A binder at this site must cover greasy side chains while satisfying the charges scattered around them. The target is an Immunity protein 35 domain-containing protein from Hymenobacter, possibly a single domain of it, and the binder is a nanobody. Nothing here is measured: all structures and effects on binding are predictions.

Target: MPKLTEQQALTIAKEILQRHALAYNIREGLTAEFTDSPATSPSVPCWCISYVSQPGEFDQHDYFLFLADATGEMLHILGPHGKLRL

Starting nanobody: QVQLVETGGGLVQAGGSLRLSCAASGSLSGINSMGWFRQAPGKEREFVATIGRRVDITYYADSVKGRFTISRDNGKNMVYLQMHSLKPEDTAIYYCAASNAYIFNNPSDADYWGQGTQVTVSS

Modelled complex:
Amino acid sequence: MPKLTEQQALTIAKEILQRHALAYNIREGLTAEFTDSPATSPSVPCWCISYVSQPGEFDQHDYFLFLADATGEMLHILGPHGKLRL
Amino acid sequence: QVQLVETGGGLVQAGGSLRLSCAASGSLSGINSMGWFRQAPGKEREFVATIGRRVDITYYADSVKGRFTISRDNGKNMVYLQMHSLKPEDTAIYYCAASNAYIFNNPSDADYWGQGTQVTVSS
Repeated sequence: MPKLTEQQALTIAKEILQRHALAYNIREGLTAEFTDSPATSPSVPCWCISYVSQPGEFDQHDYFLFLADATGEMLHILGPHGKLRL
Repeated sequence: QVQLVETGGGLVQAGGSLRLSCAASGSLSGINSMGWFRQAPGKEREFVATIGRRVDITYYADSVKGRFTISRDNGKNMVYLQMHSLKPEDTAIYYCAASNAYIFNNPSDADYWGQGTQVTVSS
């Protein structure tokens, strides 16, 4: 069982995106998926927060924000060209 | 860097109430949650409650659910623990803790600790 609820994970993700001034498509919103056995690093229980963002006029992409379940800490954000440098 | 000062401890009879306060000062921009832990004589420090500083998330130890309430005052960097229906087993030194985690219930995730305040519940 995850320590965070889905709603708590979404709330933390929104705070993180706002703090880093990262826009997302409000109409599509965010979705969250928990896994206690992620295939990638780090191998800790985590939440994958999916969102859509359009940094350029013709540059709409899917992004994935990973949160550690134990602490709500952001592990990284995966964009179309790899991990975002924040 | 971050200083935490607890107040409000004391002696109370079983069934009574107390309110603990924790004042945080210093460089708080990296602190995303705060909480309370307690340590009874001969025991390890144990989790009591935690509250998010930037997000509205609270967690409680099973032993205090329904009796204790953690809250915060955003403008004053204060966190409170309202304790009701106190039992002798609640006797302990209560410590305020702060963390860069958005939520925590493990002492090892705390980055800063207060000096503690004694709560004694007589039967």

Numbering runs sequentially along each chain, without an antibody scheme. The nanobody's CDR2 loop lies mainly against the target's helical Gln8, Thr11, Ile12 and Glu15. CDR3 reaches that helical surface too, along with target loops bearing Lys3 and Thr71. Each candidate changes the baseline, the best design so far.

## Candidate 1

Problem: Do V55T, A101Q and Y102H together weaken predicted binding?

Solution: Yes, greatly, and the baseline stays. The binder's Val55 and Tyr102 ordinarily cover target Ile12 and Glu15, while its Ala101 rests on target Thr71. The variant has no reliable pose. Greater polarity may suit these spots poorly, but no single change can be blamed.

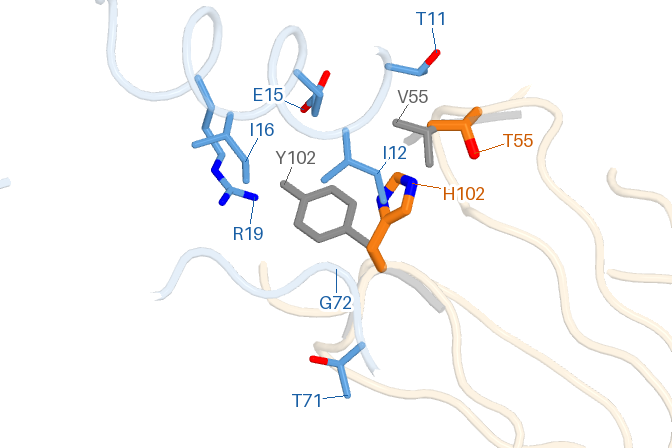
Y102H and V55T overlaid on the baseline pose near target Ile12, Glu15 and Arg19, with old side chains gray, new ones orange and target residues blue. Each close-up shows one of several predicted models, with close polar atoms joined by dashes; the discussion ignores those that don't recur across predictions.

## Candidate 2

Problem: Does I57T with D109H reduce the modelled hold on the target?

Solution: Yes, sharply, so both are discarded. In the baseline, binder Ile57 lies against target Gln8 and Ile12, and binder Asp109 grazes target Thr71. Threonine offers less nonpolar surface, a plausible cost, but without a trustworthy pose the cause stays open.

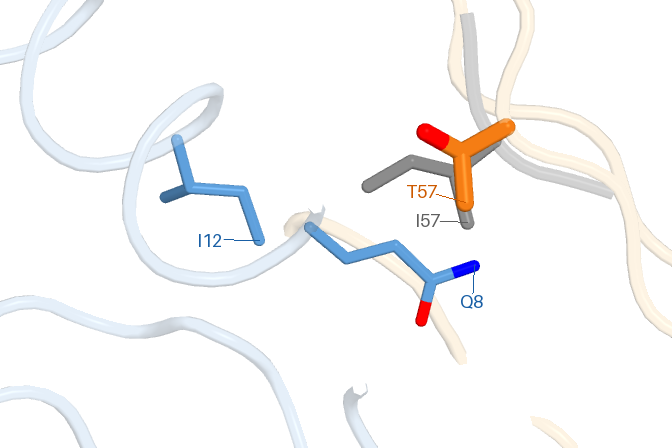
I57T overlaid on the baseline pose beside target Gln8 and Ile12.

## Candidate 3

Problem: Does predicted binding rise after T58I and N100R?

Solution: Yes, and both enter the baseline. Neither binder position had a lasting contact. Now Arg100 reaches target Glu73, a sensible pairing of opposite charges, although no salt bridge appears. Binder Ile103 also gains target Lys3 and Ala70. Ile58 stays off the interface, but an indirect contribution remains possible.

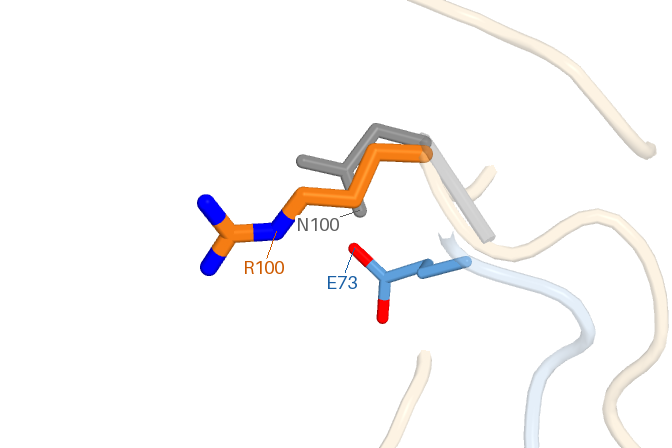
N100R beside target Glu73.

## Candidate 4

Problem: Is the variant with S29R, Y59F and A101P expected to bind worse?

Solution: Yes, far worse, with no dependable pose, and the baseline stands. Phenylalanine lacks the hydroxyl of binder Tyr59, which hydrogen-bonds to target Gln8 and the Lys3 backbone. Binder Arg29 could repel target Arg19, and Pro101 could strain CDR3. Any of these might matter.

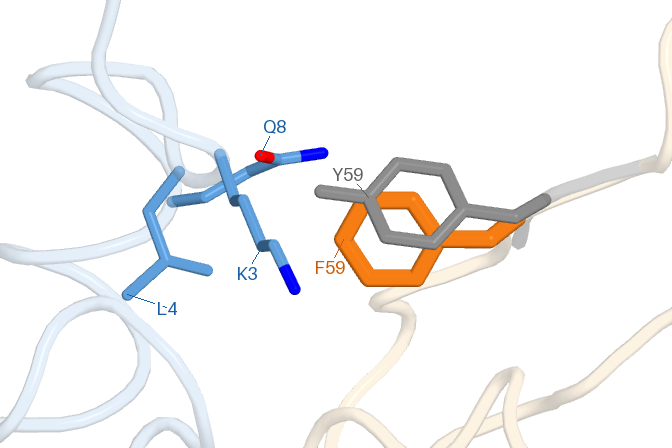
Y59F near target Lys3, Leu4 and Gln8.

## Candidate 5

Problem: Is modelled binding worse or better with Y102H alone?

Solution: Far worse, so Tyr102 stays. This binder tyrosine covers target Ile12, Glu15, Ile16 and Gly72, hydrogen-bonds to Glu15 and Arg19, and pairs backbones with Thr71. Histidine yields no convincing pose, probably because its smaller, more polar ring cannot fill that role.

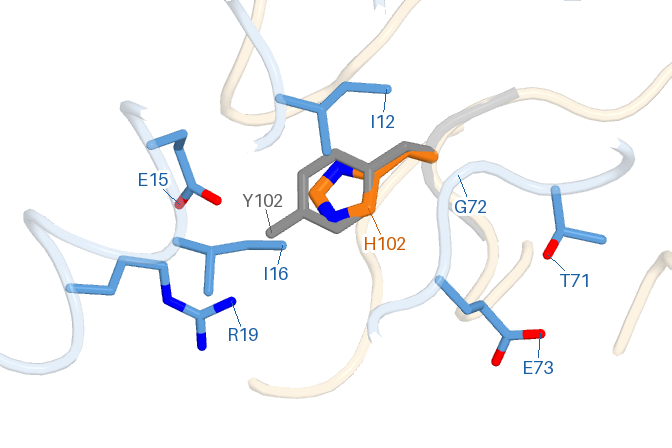
Y102H among target Ile12, Glu15, Ile16 and Arg19.

## Candidate 6

Problem: Do R54Y, R100S and I103H make a weaker predicted binder?

Solution: Yes, and none is kept. Binder Tyr54 retains contact with target Glu15 and Arg19, Ser100 hydrogen-bonds to target Glu73, and His103 bonds to the target backbone at Asp69 and Ala70. However, binder Val55 loses target Ile12, and Tyr102 loses its bond to target Glu15. New hydrogen bonds do not guarantee a net gain.

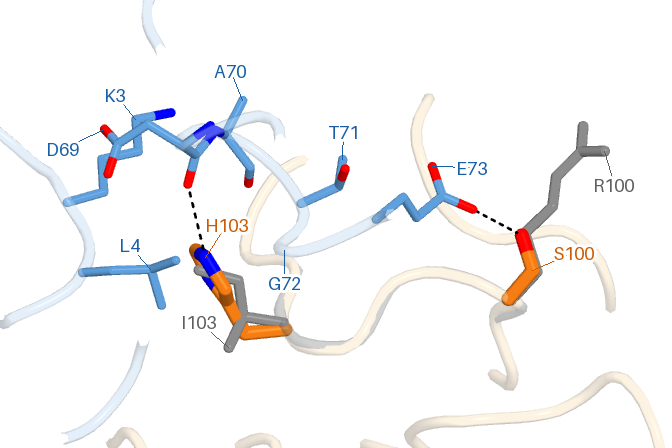
I103H and R100S near target Asp69, Ala70 and Glu73.

## Candidate 7

Problem: Does N105D loosen the computed hold?

Solution: No, it becomes firmer, and Asp105 joins the baseline. The binder's neutral asparagine hydrogen-bonds to target Lys3; the similarly sized aspartate forms a salt bridge instead. That attraction apparently outweighs binder Ile103 slipping away from target Lys3, Leu4 and Ala70.

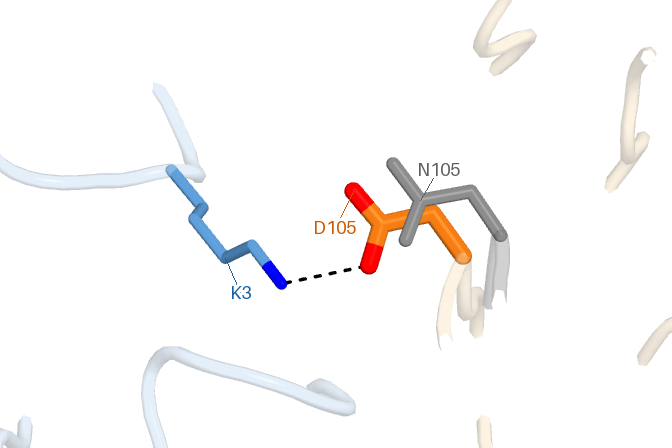
N105D beside target Lys3.

## Candidate 8

Problem: Does predicted binding increase after A101G?

Solution: No, it stays about level, and alanine remains. Removing the binder's methyl group leaves only faint contact with target Thr71 and Glu73, while binder Tyr59 gains a hydrogen bond to target Gln8. The methyl seems dispensable, or its loss is offset.

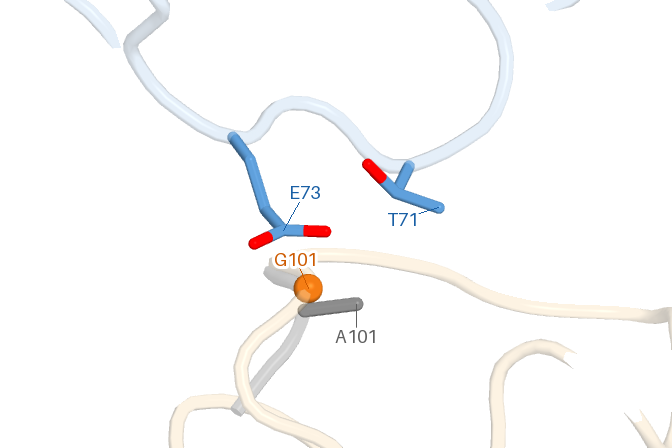
A101G beside target Thr71 and Glu73.

## Candidate 9

Problem: Is the Y102F variant expected to bind worse?

Solution: Yes, so the baseline keeps tyrosine. Phenylalanine preserves the ring's packing and the backbone bond to target Thr71, but loses the hydrogen bond to target Arg19. Binder Val55 also leaves target Ile12. The ring apparently sustains the pose, with the hydroxyl adding predicted strength.

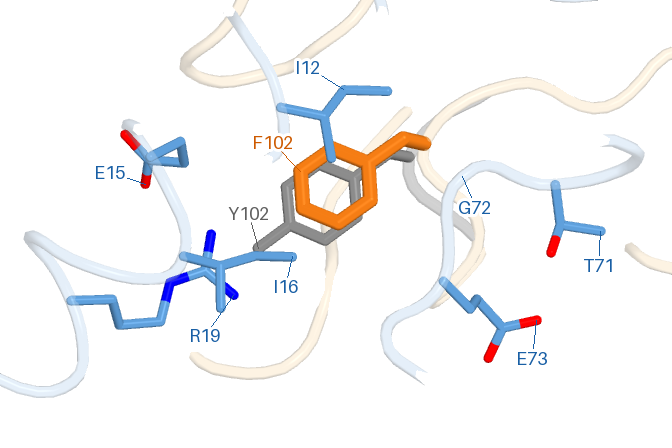
Y102F among target Ile12, Glu15, Ile16 and Arg19.

## Candidate 10

Problem: Is computed binding worse or better with Y59E and A101H?

Solution: Much worse, and both are dropped. Binder Glu59 hydrogen-bonds to target Gln8, giving up tyrosine's bond to the Lys3 backbone. Binder His101 keeps target Thr71 but loses Glu73. The lost backbone bond, the added bulk or both could be responsible.

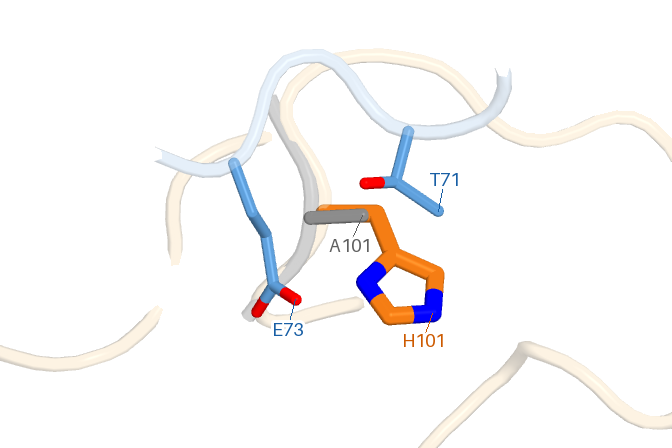
A101H beside target Thr71 and Glu73.

## Candidate 11

Problem: Do I103N and F104R weaken predicted binding?

Solution: Yes, severely, leaving the baseline in place. Binder Ile103 normally pairs backbones with target Thr71, while Phe104 only brushes target Ala70. Swapping both hydrophobic residues for polar ones may unsettle CDR3, but no credible pose emerges to show how.

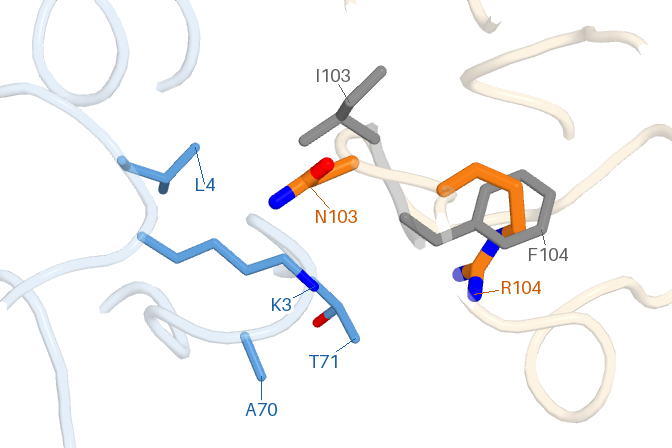
I103N and F104R near target Leu4, Ala70 and Thr71.

## Candidate 12

Problem: Does I57V reduce the modelled grip?

Solution: Yes, so isoleucine stays. Binder Val57 still meets target Gln8 and Ile12, but neighbouring Val55 loses target Ile12. Being one carbon shorter probably makes for a looser fit against the helix, despite binder Ile103 gaining contacts elsewhere.

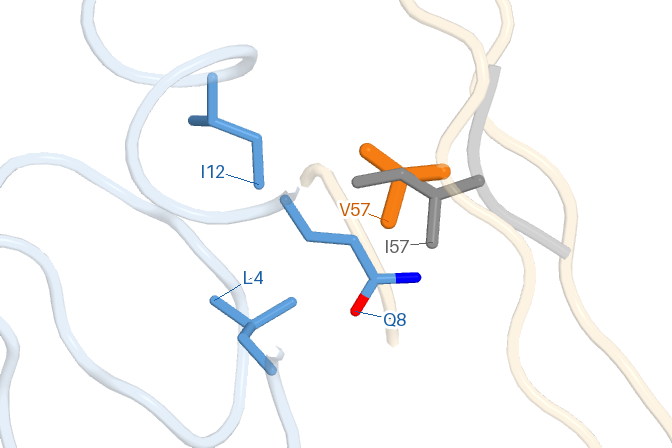
I57V near target Leu4, Gln8 and Ile12.

## Candidate 13

Problem: Does predicted binding rise after Y102I?

Solution: No, it falls steeply, and the change is rejected. No reliable pose remains. Isoleucine lacks both the flat ring that covers target Ile12 and Ile16 and the hydroxyl that reaches Arg19. Since phenylalanine costs less, shape seems to matter beyond greasiness.

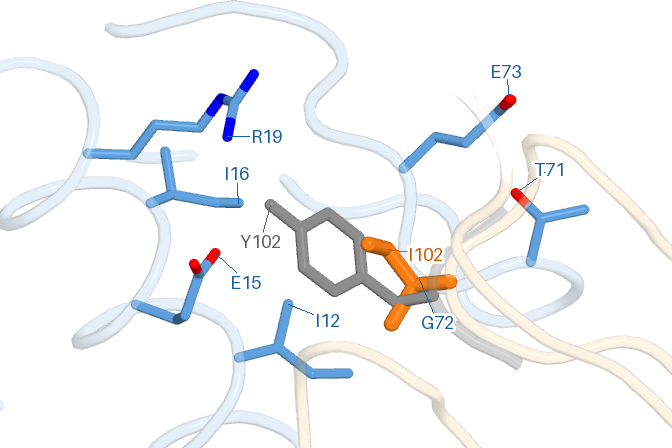
Y102I among target Ile12, Ile16 and Arg19.

## Candidate 14

Problem: Is the A101N variant expected to bind worse?

Solution: Yes, and alanine is retained. Like histidine earlier, binder Asn101 keeps target Thr71 and loses Glu73. With glycine tolerated, this suggests that the position suits a very small residue.

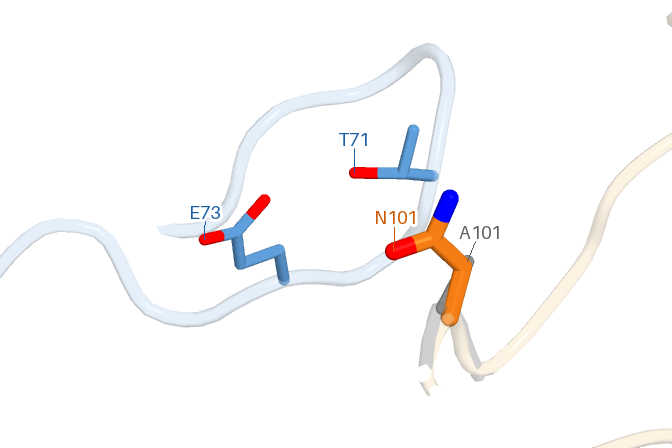
A101N beside target Thr71 and Glu73.

## Candidate 15

Problem: Is modelled binding worse or better with D109F?

Solution: Better, and Phe109 enters the baseline. The binder's aspartate hardly reaches target Thr71, whereas the ring settles against both Ala70 and Thr71. It probably helps by covering their methyl groups, and perhaps by removing negative charge near an acidic target loop.

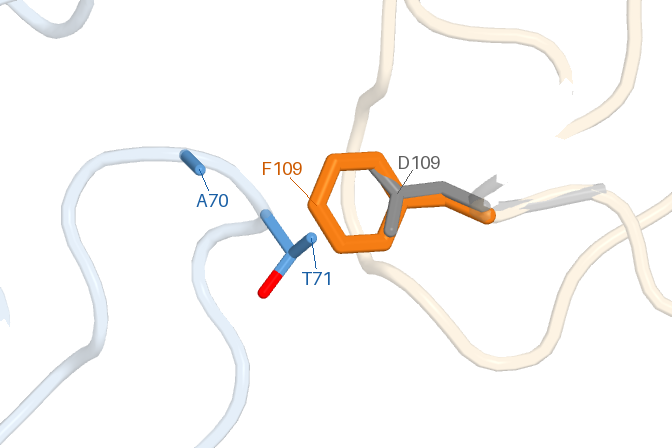
D109F beside target Ala70 and Thr71.

## Candidate 16

Problem: Does I103L make a weaker predicted binder?

Solution: Yes, much weaker, and it is set aside. Yet binder Leu103 keeps the backbone bond to target Thr71 and adds packing against Lys3, Leu4 and Thr71. The contacts do not explain this loss.

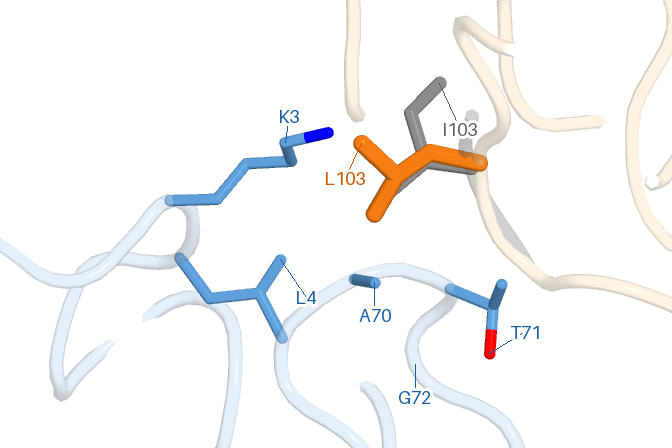
I103L near target Lys3, Leu4 and Thr71.

## Candidate 17

Problem: Do A101S, I103F and D105N reduce the computed hold?

Solution: Yes, greatly, so the baseline stands. Binder Ser101 hydrogen-bonds to target Glu73, and Phe103 spreads over target Lys3, Leu4, Ala70 and Thr71 but loses the backbone bond. Binder Asn105 surrenders the salt bridge to target Lys3, and Phe109 leaves target Ala70. The earlier gain from N105D makes its reversal a reasonable suspect.

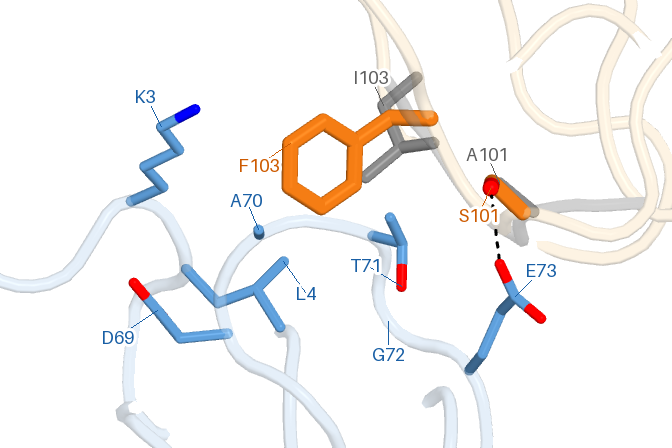
I103F and A101S near target Lys3, Leu4, Thr71 and Glu73.

## Candidate 18

Problem: Does predicted binding rise after N32G, I103F and F104V?

Solution: Yes, and all three are kept. Binder Phe103 again trades its backbone bond for packing on target Lys3, Leu4, Ala70 and Thr71, this time with the Asp105 salt bridge intact. Binder Gly32 gives up a hydrogen bond to target Arg19, and Val104 makes no lasting contact. Binder Tyr59 and Tyr102 gain hydrogen bonds to target Gln8 and Glu15, respectively. The credit belongs to the combination.

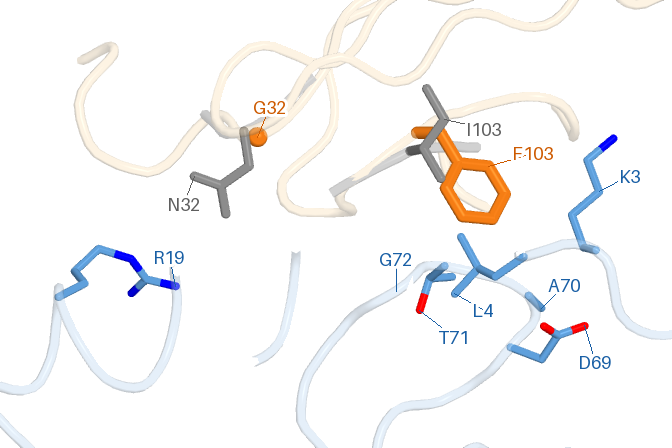
I103F and N32G near target Lys3, Leu4, Arg19 and Thr71.

## What the target asks of a binder

Candidate 18 is the best design, carrying N32G, T58I, N100R, I103F, F104V, N105D and D109F. It has a confidently modelled interface and is predicted to bind far better than the starting nanobody.

Final nanobody: QVQLVETGGGLVQAGGSLRLSCAASGSLSGIGSMGWFRQAPGKEREFVATIGRRVDIIYYADSVKGRFTISRDNGKNMVYLQMHSLKPEDTAIYYCAASRAYFVDNPSFADYWGQGTQVTVSS

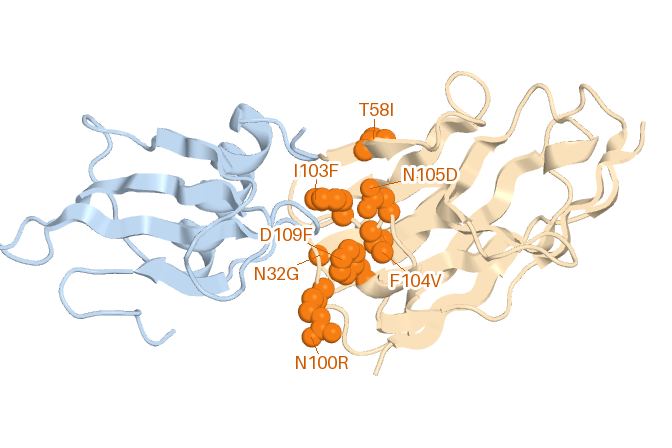
The final complex, with the target pale blue, the binder pale orange and side chains that differ from the start as orange spheres.

Against the target's helical face, the predictions favor tyrosine at binder position 102, with its ring on Ile12 and Ile16 and its hydroxyl near Glu15 and Arg19. They also favor isoleucine over valine at binder position 57. Binder Arg54, Val55 and Tyr59 complete this side of the interface, though none is tested alone.

Along the target's loops, the predictions favor a negative charge at binder position 105 for target Lys3, phenylalanine at 109 for target Ala70 and Thr71, and alanine or glycine at 101. Binder Arg100 beside target Glu73 and Phe103 across target Leu4 are supported only in combination with other changes.

The predictions argue against replacing binder Tyr102, shortening Ile57, putting bulk at 101 or neutralizing Asp105. They also disfavor leucine at 103, where a conservative swap adds contacts and still lowers predicted binding sharply.